Sequence variants of a minibinder against a nitroreductase

The starting design is a 65-residue minibinder that lays two helices and a C-terminal loop against its target, a nitroreductase from Actinomycetes. All structures and binding effects here are computed, not measured.

Target sequence: MKDRFTRFISRANVRVYRTTGGRLWNSMLGMPVLLLTVNGRRTGIARTKPVIYFEDDGSYVVVGSLGGEPTEPLWFRNLRAASTAAVQVGARTTDVDVLVVEGEERERLWKKATELASFFTAYQARTDRVFPLARLTPRA

Starting design: NEFSKEDQEKRLEFMKAFDDFEDIFYKNGDKATPEVLKAFKDLFKDHKEIFDKFMKYYPGYFFGQ

This is the structural model for those sequences.
């Protein structure tokens, strides 16, 4: 069940980040945040969410953890279906290609995520769901 | 899981305080001026307890919900 406070905070983060070019509210839990915009898989309507990310080999990497909730976050399901998205990192908005990583690459990036932010380990301990990861590569 | 009536009141106080911050933001042309930066910092400093508590119980709801 979505909490009114949770929805308020998410919307406020997007508004403040977007309008200040990421000068305010650009981090959470010690990690950087980007704004991810992706079309809803059913509606086609663009939705923007603040998402923690890290960088790898010129790409942004995001984790569909939702704090260890048992179901995959809607934004990740939409991202998976769309194959392309837009990200705002600081003042710059860029179109990205989406690759849901699998196999050895997924395991490498998961290890990197847990080394950068120990809270991912705590999230994983809450659920049997294996968190998906996506590589978001700026389009040329 | 342990949000008391007092915690719910503190969350409402934060939401109201955020509205006051948004007024300052608007009066500053929606720009991160020194006044806006200070107001934003003070907002979270003044309400740190309830924000931190919420993050402990619902960390995923702020990211990618």
């Amino acid at each position: 069940m979505k909490d009114r406070f949770t929805r308020f905070i998410s919307r406020a983060n997007v508004r403040v980040y977007r309008t200040t070019g990421g000068r305010l509210w650009n981090s959470m839990l010690g990690m950087p945040v980007l704004l991810l915009t992706v079309n809803g898989r059913r509606t086609g309507i663009a939705r923007t969410k603040p998402v923690i990310y890290f960088e790898d080999d010129g790409s942004y990497v995001v984790v569909g953890s939702l704090g260890g909730e048992p179901t995959e976050p809607l934004w990740f399901r939409n991202l998976r279906a769309a194959s392309t998205a837009a990200v705002q990192v600081g003042a710059r908005t860029t179109d990205v290609d989406v690759l849901v990583v699998e196999g050895e690459e997924r395991e490498r990036l998961w290890k990197k995520a847990t080394e950068l932010a120990s809270f991912f380990t705590a999230y994983q301990a809450r659920t049997d769901r294996v968190f998906p990861l996506a590589r978001l590569t700026p389009r040329a | 899981n342990e949000f008391s009536k007092e915690d719910q009141e503190k969350r409402l106080e934060f939401m109201k305080a955020f509205d006051d911050f948004e007024d300052i933001f608007y009066k500053n042309g929606d720009k991160a001026t020194p006044e806006v930066l200070k107001a934003f910092k003070d907002l979270f400093k003044d309400h740190k307890e309830i924000f931190d508590k919420f993050m402990k119980y619902y960390p995923g709801y702020f990211f990618g919900q």

In the binder's first helix, F14, M15, F18 and F25 follow the target helix running from F5 to T20, while R11 and E22 form salt bridges with target D3 and R15. The second helix brings F40 and F44 against target W25, and the tail reaches target P50 and L66. Each design below mutates the template, meaning the best binder so far. Residues are the binder's unless assigned to the target.

Problem: Can I order F14→Y without worrying about losing predicted binding?

Solution: No, binding is expected to drop. F14, in the first helix, nestles among target F5, F8 and I9, and with tyrosine the binder cannot be placed reliably. The added hydroxyl probably suits this greasy patch poorly.

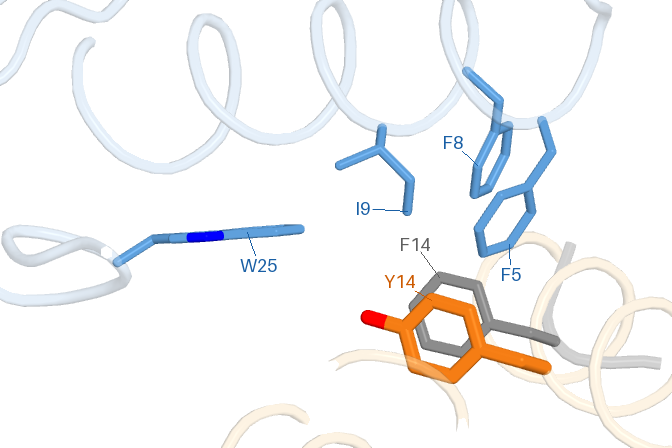
F14→Y, with the old side chain gray, the new one orange, and target F5, F8, I9 and W25 blue. In every panel, a dashed line is a polar contact in that particular model; the text follows the consensus of the predictions, so the two can differ.

Problem: Tighter or looser in the model after G60→E?

Solution: Neither, really, so the template stays. This tail glycine only grazes the target. Glutamate reaches target L66 and E69, but repulsion from E69 and the loss of G64's backbone hydrogen bond to target P50 may cancel any benefit.

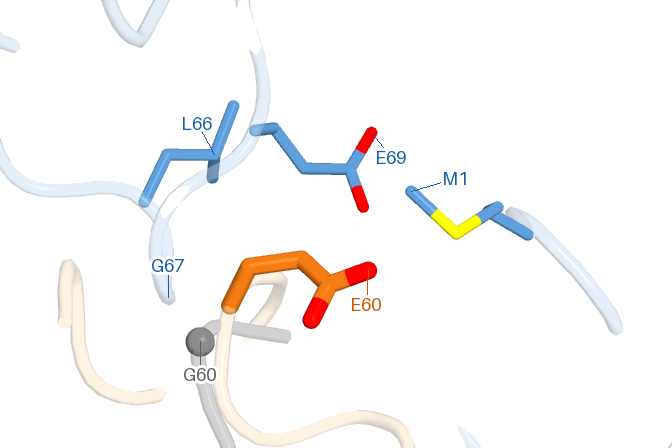
G60→E beside target M1, L66, G67 and E69.

Problem: Is the Y61→H variant predicted to hold onto the target as well as before?

Solution: Yes, just as well, though it is not kept. The tail residue trades target T6 for E69, and F63 leaves target L29. Either polar ring seems acceptable here.

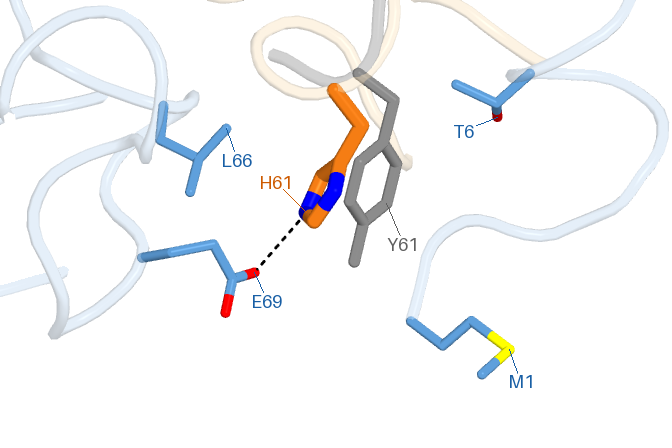
Y61→H near target M1, T6, L66 and E69.

Problem: Can I order L37→R without expecting to lose binding?

Solution: Yes, predicted binding improves, and this becomes the template. Leucine in the second helix rests on target L24, whereas arginine only brushes target R23 and L24. Meanwhile A32 gains target L24 and F54 loses target T6. These contacts do not readily explain the gain.

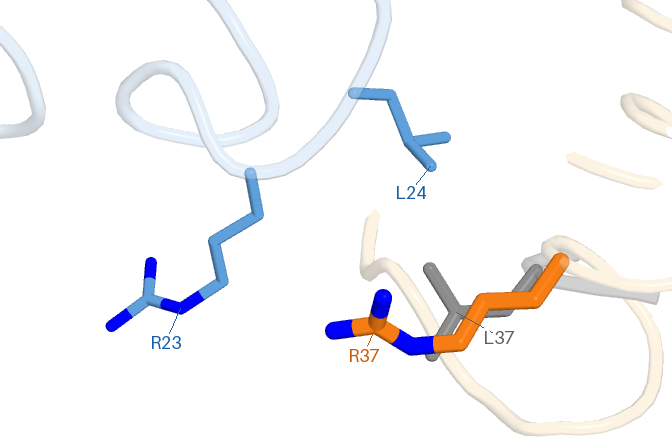
L37→R with target R23 and L24.

Problem: Tighter or looser predicted binding after M15→D?

Solution: Much looser. M15, in the first helix, lies against target F5 and F8, and the aspartate variant finds no dependable placement. A short, charged side chain is costly to strip of water and probably cannot cover those rings as flexible methionine does.

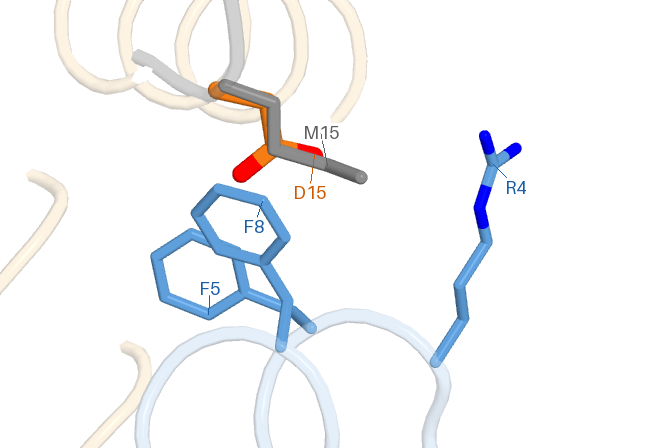
M15→D laid onto the template's pose, with target R4, F5 and F8.

Problem: With R37 in place, does the modelled F14→Y variant hold on as well as the template?

Solution: No, it holds on less well in the model. Tyrosine keeps phenylalanine's neighbours, target F5, F8 and I9, and F54 and Y58 even gain contacts. Burying a hydroxyl among nonpolar groups may cost more than those additions repay.

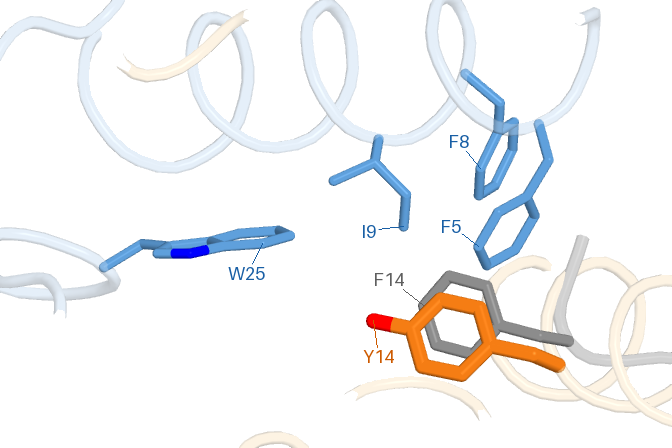
F14→Y among target F5, F8, I9 and W25.

Problem: Can I order R37→L with K53→F and keep the predicted binding?

Solution: No, computed binding falls sharply. In the template's second helix, R37 skims the target and K53 makes no lasting contact, yet the variant has no trustworthy bound arrangement. Since the starting design docks with L37, suspicion falls on F53, though the contacts offer no reason.

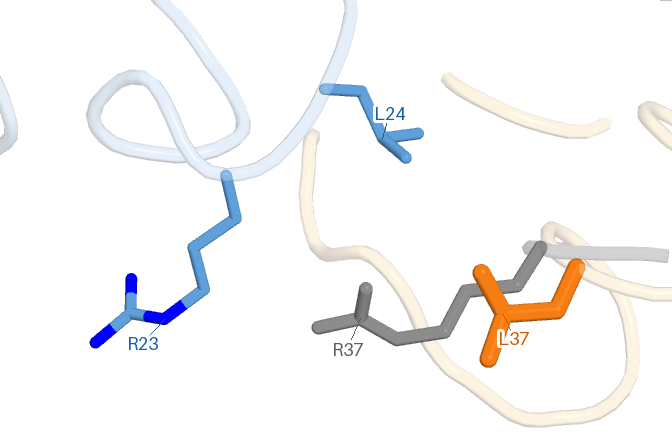
R37→L laid onto the template's pose, beside target R23 and L24.

Problem: Is binding expected to be tighter or looser after E22→K?

Solution: Looser. The first helix loses its salt bridge to target R15, and the lysine lies by target F5 instead. F14, F18 and F25 lose target F8, V16 and T19, respectively. Reversing the charge opposite an arginine plausibly unsettles the whole helix.

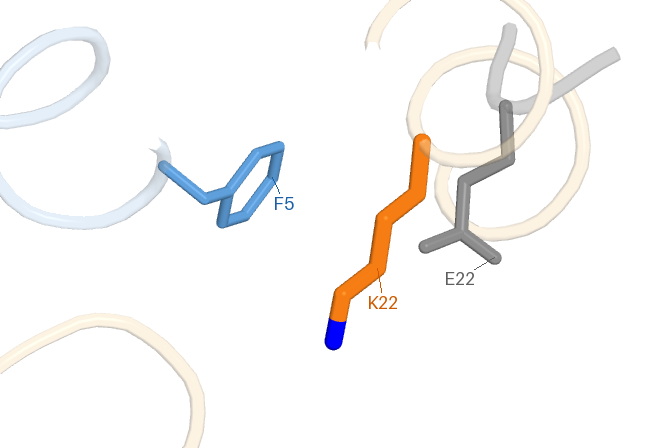
E22→K with target F5, the old binder laid onto the new pose.

Problem: Is the variant with D19→Y and F25→L predicted to hold on as well as before?

Solution: Yes, and even better, so both mutations enter the template. D19 has no regular partner, while tyrosine meets target F8, extending the first helix's aromatic face. Leucine keeps phenylalanine's contacts with target T19 and T20 using less bulk. This design cannot separate their contributions.

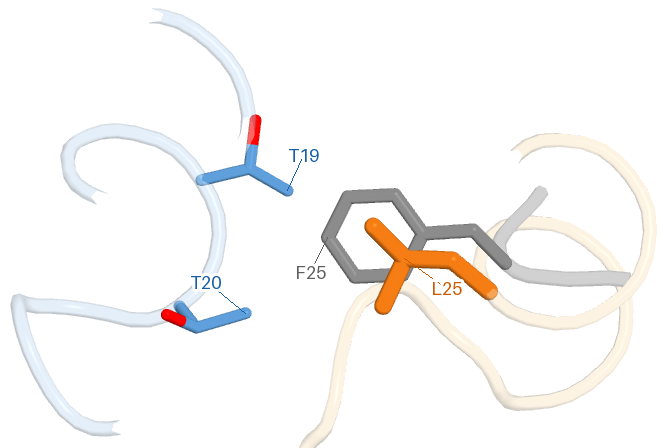
F25→L against target T19 and T20.

Problem: Can I order G60→P without a predicted loss of binding?

Solution: Yes, modelled binding holds steady, and the template keeps glycine. A faint touch on target Y123 gives way to contact with target G67. Proline restricts the backbone, so the tail apparently does not need glycine's flexibility here.

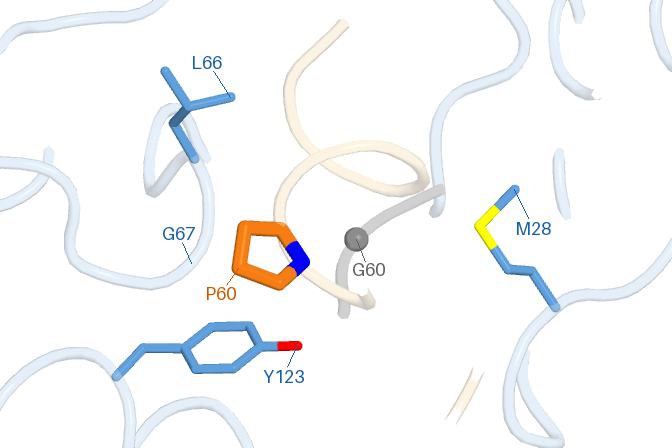
G60→P near target M28, L66, G67 and Y123.

Problem: Tighter or looser computed binding after R11→K with F21→Q?

Solution: Looser. Lysine still touches target F5 but loses arginine's salt bridge to target D3. Further along the first helix, glutamine gives up light contact with target V16 and L24. The binder shifts, pairing D30 with target R15. The lost bridge is a plausible cause, but either mutation could be responsible.

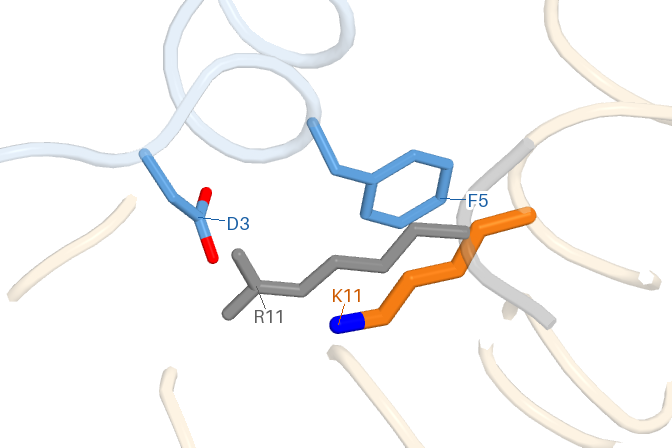
R11→K with target D3 and F5.

Problem: Does the variant with F21→T and R37→W hold on as well in the model?

Solution: Yes, about equally, and neither mutation is kept. Tryptophan removes a positive charge near target R23 and spreads across target T20, R23 and L24. Threonine loses F21's slight contacts, and the binder shifts. Gains and losses may offset each other.

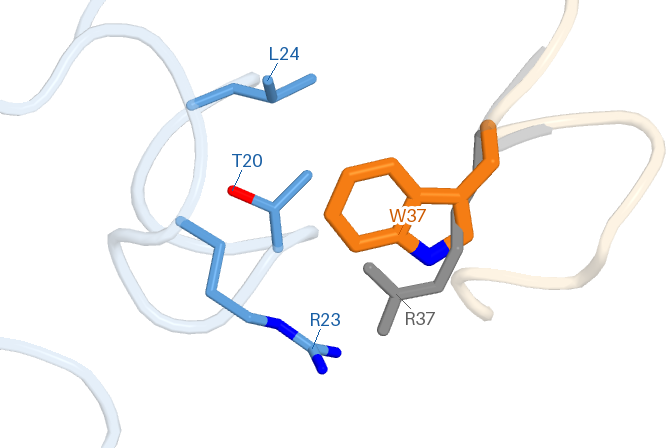
R37→W with target T20, R23 and L24, the old binder laid onto the new pose.

Problem: Can I order L25→F with Y58→F without expecting weaker binding?

Solution: No, predicted binding drops. Position 25 still meets target T19 and T20, while loop position 58, without its hydroxyl, no longer brushes target D3. Nearby contacts also rearrange. Extra bulk at 25, the missing hydroxyl, or both could account for the decline.

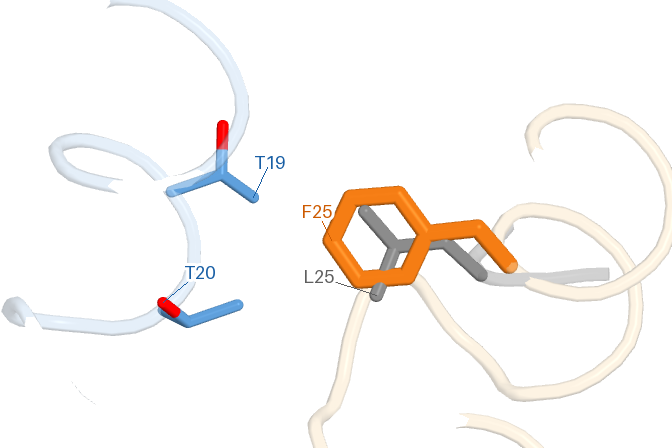
L25→F against target T19 and T20.

Problem: Tighter or looser in the model after M55→I?

Solution: Neither, really, so methionine stays. It reaches from the second helix to target L29, which the branched isoleucine does not. F63 also leaves target L29 for target N13 and W25, suggesting that contact with L29 is replaceable.

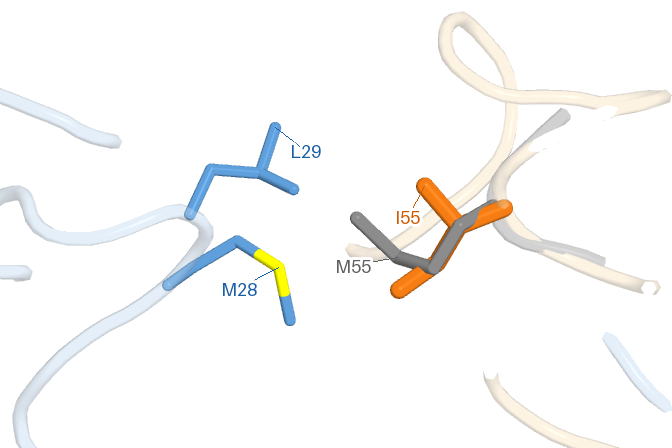
M55→I beside target M28 and L29.

Problem: Is the F54→T variant expected to hold on as well as before?

Solution: Yes, and even better, making it the template. Phenylalanine in the second helix covers target F5 and T6, while threonine touches only F5. F62 takes up target T6 and F63 gains target N13 and P50, as M55 and F63 release target L29. The smaller side chain may give the tail room to settle.

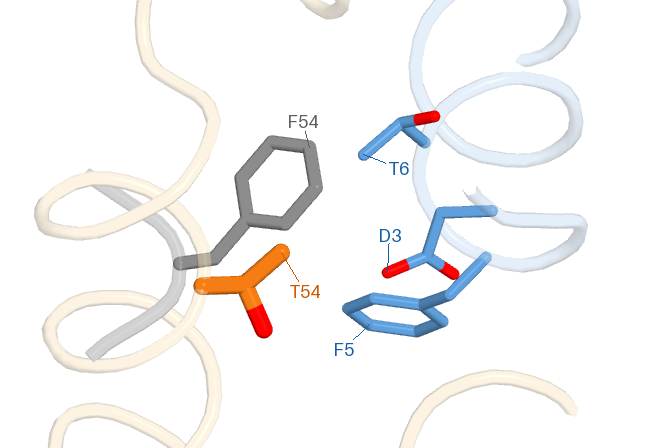
F54→T with target D3, F5 and T6.

Problem: Can I order Y19→K without losing predicted binding?

Solution: Yes, computed binding holds steady, and the template keeps tyrosine. Lysine gives up the contact with target F8, and F63 slips off target P50. The ring therefore seems dispensable, hinting that the earlier paired gain owes more to L25 or to removing aspartate.

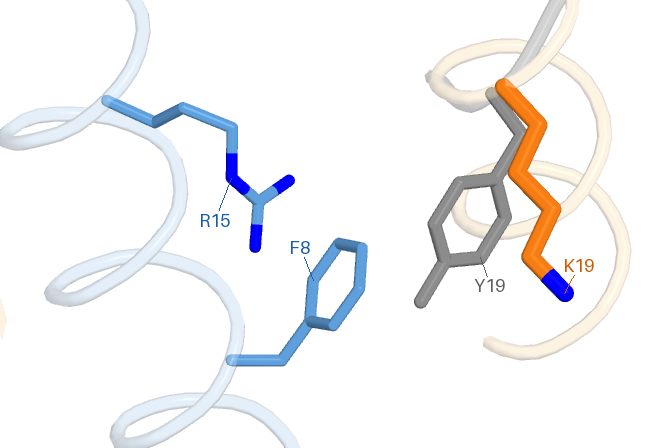
Y19→K near target F8 and R15.

The best design overall carries D19→Y, F25→L, L37→R and F54→T. It is predicted to bind far better than the start, with a confidently modelled interface.

Final design: NEFSKEDQEKRLEFMKAFYDFEDILYKNGDKATPEVRKAFKDLFKDHKEIFDKTMKYYPGYFFGQ

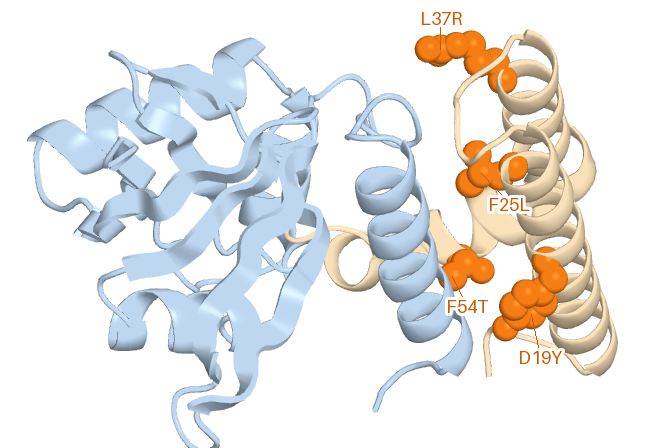
The final complex, with the target pale blue, the binder pale orange and side chains that differ from the start as orange spheres.

Against this target, the predictions favor a nonpolar stripe of F14, M15 and F18 over target F5, F8, I9, A12 and V16. Complementary charges flank it, with arginine at 11 for target D3 and glutamate at 22 for target R15. F40, F44 and F51 cover target L24, W25, I9 and M28, and the tail adds aromatic contacts through F62 and F63 and backbone hydrogen bonds through G64 and Q65, although these positions, like F18, are never varied.

Around that core, the predictions favor a small threonine at 54, arginine over leucine at 37 and, less certainly, leucine over phenylalanine at 25. Positions 19, 55, 60 and 61 tolerate the replacements tried. The predictions argue against a hydroxyl on the ring at 14, aspartate at 15 and lysine at 22. They also suggest caution with R11→K, F21→Q, K53→F and Y58→F, each seen only within a pair that fares worse.